Student: What is the starting design, and how does it sit on its target?

Tutor: It is a helical minibinder of 86 residues, set against an SMP-30/Gluconolactonase/LRE-like region domain-containing protein from a Betaproteobacteria bacterium. The structures and outcomes here are all computed, so treat them as a model's plausible guesses rather than measurements.

Student: These are the sequences.

Target: MGEQFGANGIAFNNAHNAMFVANTGNDTVVKIPVQSGFTAGTPEVFVNSINGADGLIIDASDNVWVAANQADEIVVVDPSGRAIAKLGDFEGIDEHGTPAGLLFPASLVFSNGFVYVTNLSLDLRLFGSPTVDSQWAAEVTRYNVARIRAQIPPLR

Starting binder: GNEELEKLMELFKAYGISDDVGSQLLEIFLKAAKEQDPEPDEVTIAKDEMIEIIKLLKSNGLSEHGISNFILWFFIILEEYFRSNR

Which parts meet?

Tutor: The binder's first helix gathers K7, E10, L11 and A14 around target F5. Its loop and third helix, from E42 to M50, follow target residues T141 to N144, partly through backbone hydrogen bonds. Its fourth helix brings H65, S68, N69, L72, W73 and F75 against the target's early residues and several strands. We compare each variant with the working design, the best one so far.

Student: Take P40R. This binder loop proline has no lasting contact with the target.

Tutor: It ranks about the same, so it is not kept. The arginine rests against target H96, while binder E42 now lies near target D94, another negative charge. The two effects may cancel, or both may be minor.

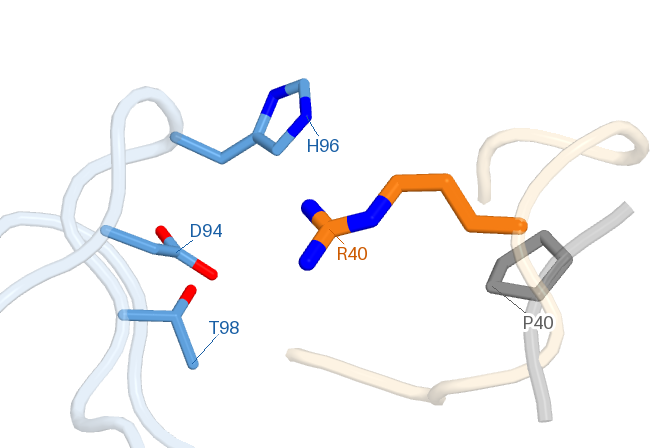
P40R near target D94, H96 and T98, with the old side chain in gray, the new one in orange and target residues in blue. Each close-up shows one of several predicted models, with close polar atoms joined by dashes; the discussion ignores those that don't recur across predictions.

Student: What about I51F, at a third-helix position that has no regular contact either?

Tutor: The prediction is essentially level, and I51 stays. The ring only grazes target Y143. Binder N69 and L72 pick up contacts, but binder I54 leaves target L122, so the added bulk seems to bring little net benefit.

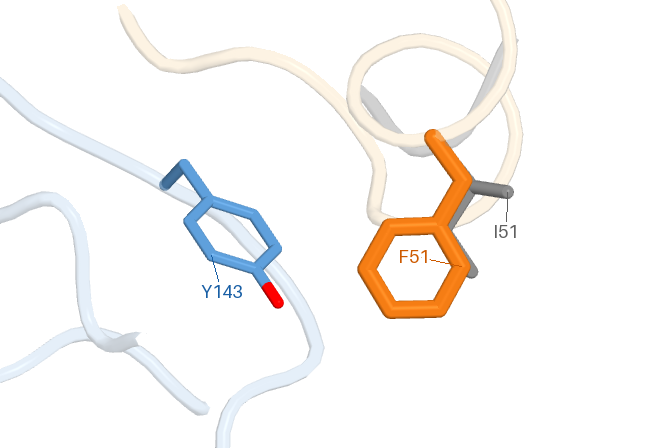
I51F beside target Y143.

Student: Now A14S, E42Y, I45Y and L72Y together. A14 touches target F5, E42 hydrogen-bonds to target N144, I45 pairs its backbone with target Y143, and L72 nestles among target S107, L108, V109, Y116 and V145.

Tutor: This variant ranks far worse, and the model cannot place it reliably. Tyrosine may be too large and polar for the leucine's enclosed site, but any of the mutations could contribute.

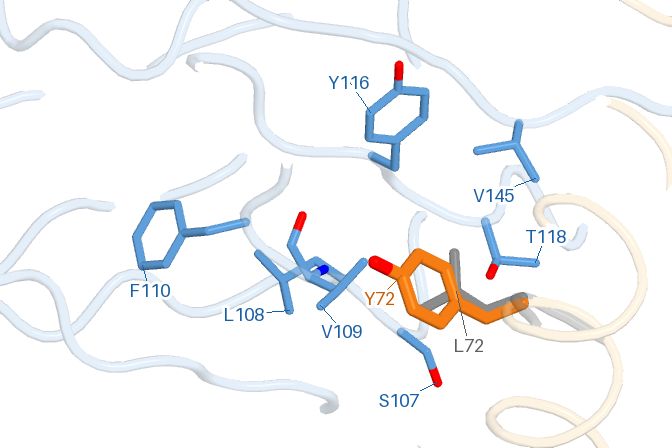
L72Y, with the variant laid onto the earlier pose, near target S107, L108, V109, Y116 and V145.

Student: And I45V alone, at the loop residue whose backbone bonds to target Y143?

Tutor: It is predicted to stabilize the complex and becomes the working design. The backbone pairing remains. Elsewhere, binder I76 gains contact with target Y116, and binder R83 approaches the likewise positive target R147. Valine keeps the branched shape that suits an extended backbone, and its smaller size may let the binder settle better, though the local contacts don't show why.

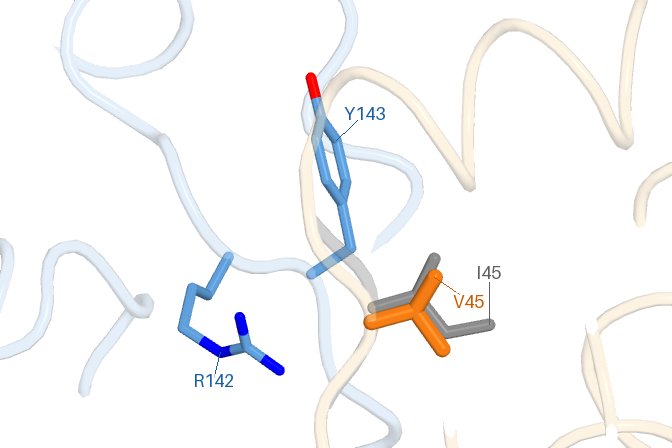
I45V beside target R142 and Y143.

Student: Consider V45I, H65T, N69R and S84R. V45 makes that backbone pairing, H65 touches and hydrogen-bonds to target N8, and N69 bonds to target F5, G6 and S107. S84 has no steady partner.

Tutor: They come out behind in the prediction, so we keep the working design. I45 still pairs and R84 finds no partner. T65 touches target N8 without the bond. R69 bonds to target F5, S107 and L108, but binder S68 loses its bonds to target S107. The long arginine may disturb that polar network, although undoing I45V could also account for the drop.

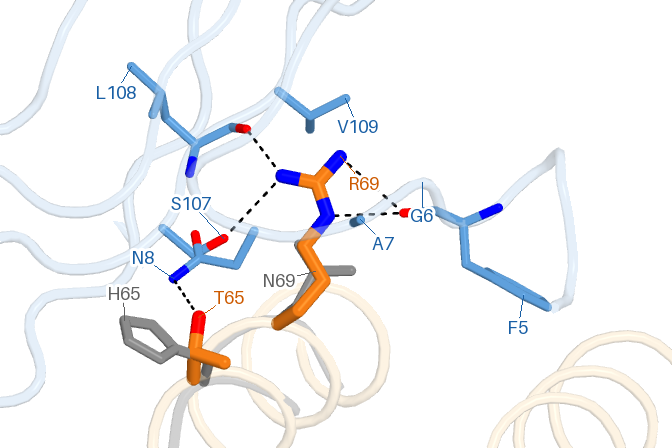
N69R and H65T near target F5, G6, N8, S107 and L108.

Student: How do E10N, L11K, T44Y and W73Y fare? E10, L11 and W73 all touch target F5, with E10 also bonding to target Q4 and W73 to the F5 backbone. T44 hydrogen-bonds to target R142.

Tutor: They are predicted to destabilize the complex greatly. N10 and K11 lose hold of the target, Y73 merely brushes target V109, and Y44 leans on target R142 without hydrogen bonds. A new salt bridge from binder D37 to that arginine does not make up for it. Stripping the cover from target F5 is a likely cost.

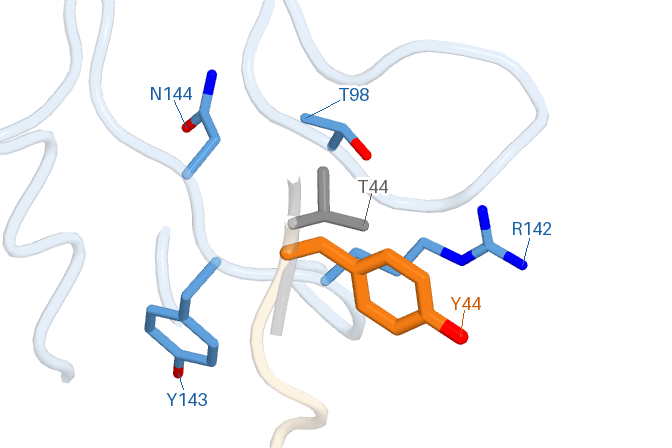
T44Y near target T98, R142, Y143 and N144.

Student: What happens with E79S? In the working design, this fourth-helix glutamate forms a salt bridge with target R147.

Tutor: It ranks far worse. Serine is short and uncharged, and makes no lasting contact. Since this is the only mutation, the lost charge pairing is the natural explanation.

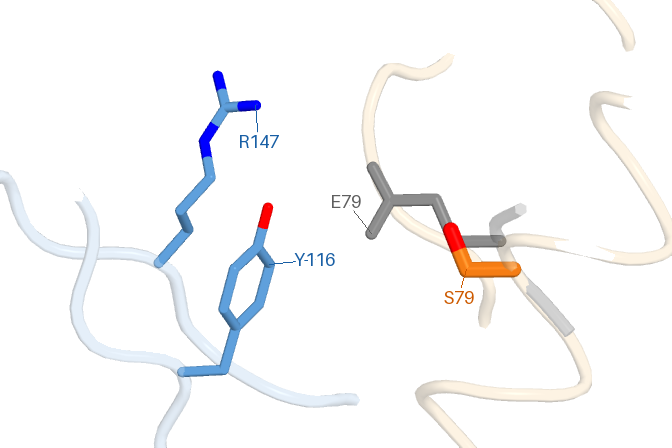
E79S near target Y116 and R147.

Student: Then R83K, one turn along the helix, where the arginine sits near target R147?

Tutor: The ranking hardly moves, and R83 stays. Lysine leaves a positive charge near the same target arginine, so any repulsion presumably persists.

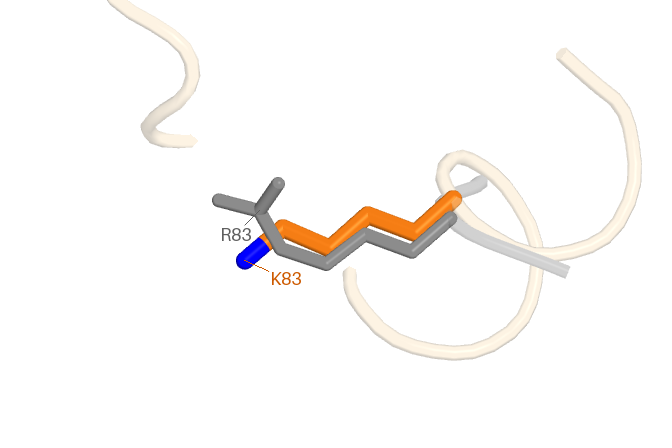
R83K on the binder, with no target residue close enough to be drawn.

Student: Next come A14V, Q36Y, K47T and F75H. A14 touches target F5, and Q36 skims target R142. K47 pairs its backbone with target T141 and lies against target Y143, while F75 rests on target Y143, N144 and V145.

Tutor: The variant falls far behind in the prediction. V14 adds contact with target G2, Y36 has no partner, and T47 adds bonds to the backbone of target V140 and T141. But both T47 and H75 lose target Y143. Uncovering that ring may cost more than the new bonds repay, though no mutation is isolated.

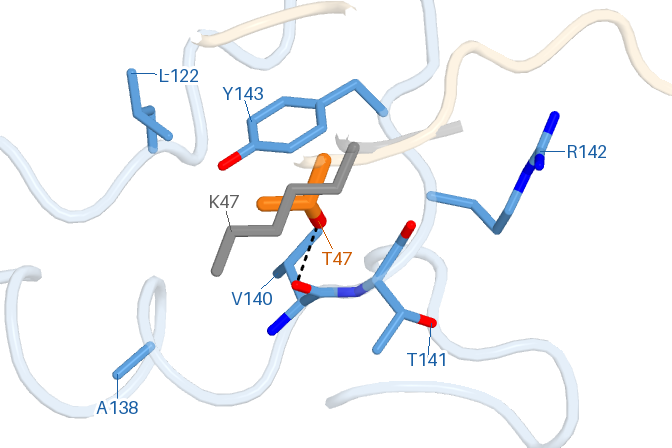
K47T near target V140, T141, R142 and Y143.

Student: What of L11Y, Y15S, H65L and L72T? L11 touches target F5, Y15 lightly meets target M1 and G6, H65 bonds to target N8, and L72 fills its site among the target strands.

Tutor: They rank far worse, and the binder shifts position. Y11 still meets target F5, but binder E10 and A14 leave it. S15 has no partner, L65 moves to target T24, and T72 reaches only target A106 and S107. Threonine may be too small and polar to anchor the helix, though the other mutations could also drive the shift.

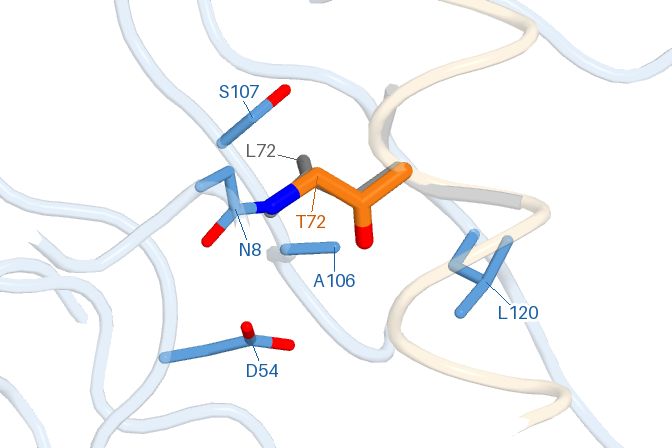
L72T, with the old binder laid onto the new pose, near target A106, S107 and L120.

Student: Suppose we make E10M, L11K, L72Y and E79Y. That replaces two neighbors of target F5, the leucine among the strands and the partner of target R147.

Tutor: A large destabilization of the complex is predicted, with no dependable placement to inspect. Losing E79 was costly on its own, so we cannot pin this on the tyrosine at 72.

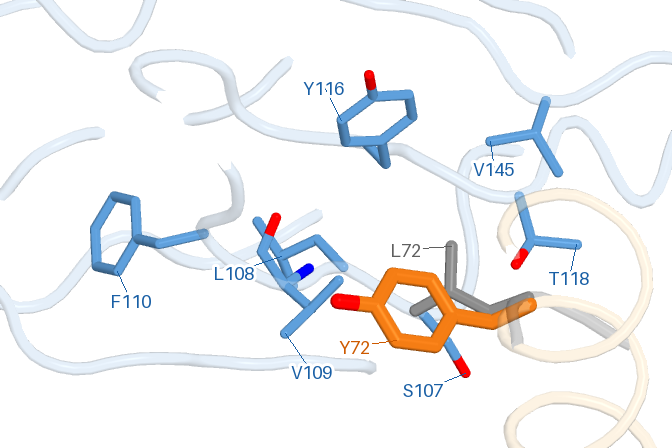
L72Y, with the variant laid onto the earlier pose, near target S107, V109, Y116 and T118.

Student: And D41W, T44K, A46W and S68Y? D41 has no regular contact, T44 bonds to target R142, A46 grazes target T141 and R142, and S68 bonds to target S107.

Tutor: This set comes out far behind in the prediction, and its position is uncertain. Lysine would bring positive charge beside target R142, and large rings may crowd sites that held small residues, but those are only inferences.

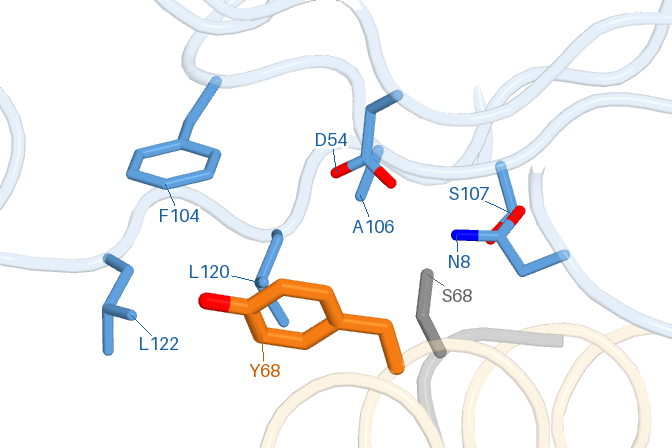
S68Y near target N8, A106, S107 and L120.

Student: How about D41N, S68G, I71V and L72F? D41 is free, S68 bonds to target S107, I71 just reaches target T118, and L72 sits among the strands.

Tutor: It ranks far worse, with no trustworthy binding arrangement. Glycine removes a hydroxyl and tends to loosen helices, while phenylalanine may fit the leucine's site poorly. Their effects cannot be separated here.

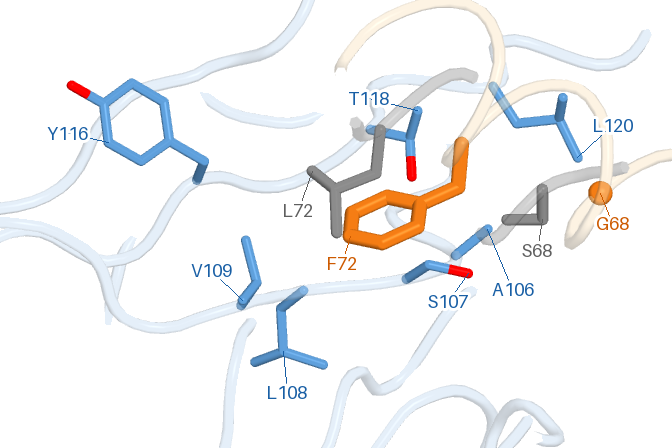
L72F and S68G near target A106, S107, L108, V109 and Y116.

Student: Take S23K, P40R, H65Q and I76L. S23, in the second helix, and P40 have no steady contacts. H65 touches and bonds to target N8, and I76 meets target Y116.

Tutor: This variant comes out ahead in the prediction, and the whole set enters the working design. K23 has no partner, R40 rests on target H96, Q65 touches target N8 without the hydrogen bond, and L76 keeps target Y116. Glutamine and leucine both suit helices, which might help. P40R alone was neutral earlier, and the contacts don't reveal where the gain comes from.

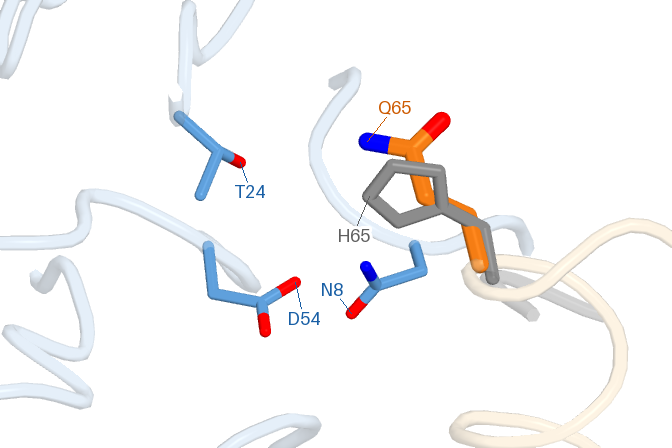
H65Q near target N8, T24 and D54.

Student: From there, what about R40K, V43I, Q65E and L72Y? R40 touches target H96, V43 skims target Y143 and N144, Q65 meets target N8, and L72 occupies its usual site.

Tutor: They are predicted to destabilize the complex severely, and the model finds no convincing placement. Tyrosine at 72 is again a suspect, but so is glutamate at 65, which would put negative charge near target D54.

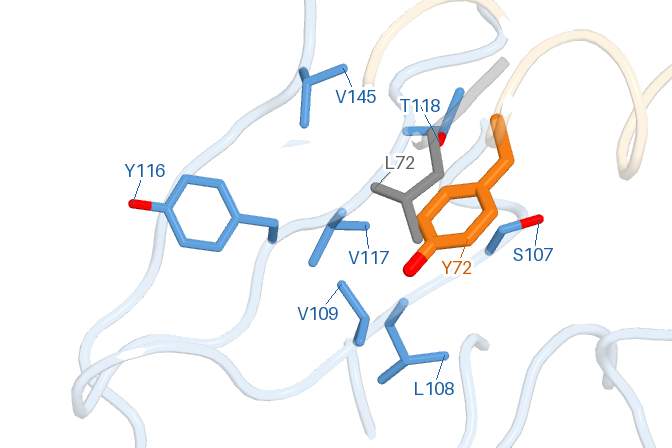
L72Y near target S107, L108, V109, Y116 and V145.

Student: What does I51F do in this working design, where I51 still lacks a steady contact?

Tutor: Once more it ranks about level and is left out. The ring again only brushes target Y143, suggesting this position has little to offer the interface.

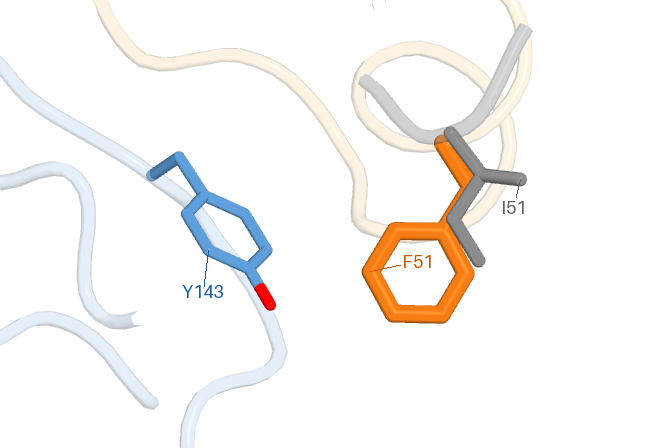
I51F next to target Y143.

Student: And F75W, replacing the ring that lies on target Y143, N144 and V145?

Tutor: It ranks far worse. Tryptophan keeps those neighbors, and binder Y15 and S68 gain contacts, but binder K7 leaves target F5 and binder E10 loses its bond to target Q4. The larger ring may nudge the binder and disturb its first helix.

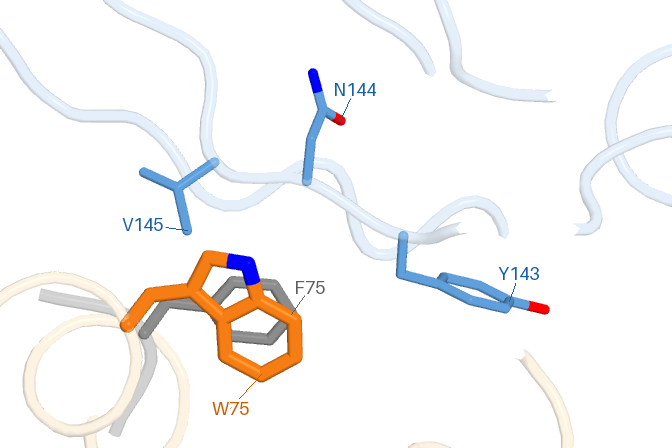
F75W against target Y143, N144 and V145.

Student: Which design is best overall?

Tutor: The one carrying S23K, P40R, I45V, H65Q and I76L. It ranks far better than the start, and its predicted interface is confident.

Final binder: GNEELEKLMELFKAYGISDDVGKQLLEIFLKAAKEQDPERDEVTVAKDEMIEIIKLLKSNGLSEQGISNFILWFFLILEEYFRSNR

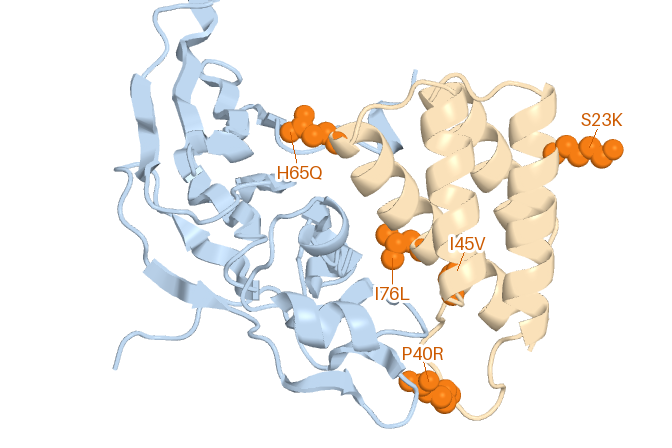
The final complex, with the target in pale blue, the binder in pale orange and side chains that differ from the start as orange spheres.

Student: So what does this target want from a binder?

Tutor: The predictions favor enclosing target F5 with binder K7, E10, L11, A14 and W73. They favor a loop that pairs with the target's backbone, using valine rather than isoleucine at 45, with T44 bonding to target R142. Binder K47, M50 and F75 cover target Y143, and phenylalanine fares much better than tryptophan at 75.

On the binder's fourth helix, they favor small polar residues at 68 and 69 for target S107, neutral glutamine at 65, and leucines at 72 and 76. Glutamate at 79 is worth keeping, although its salt bridge is not among the final design's steady contacts.

Avoid uncovering target F5 or Y143, or forcing larger rings into occupied sites. Every variant replacing binder L72 ranks far worse, though always alongside other mutations. The predicted gains come from modest changes that leave these central contacts in place.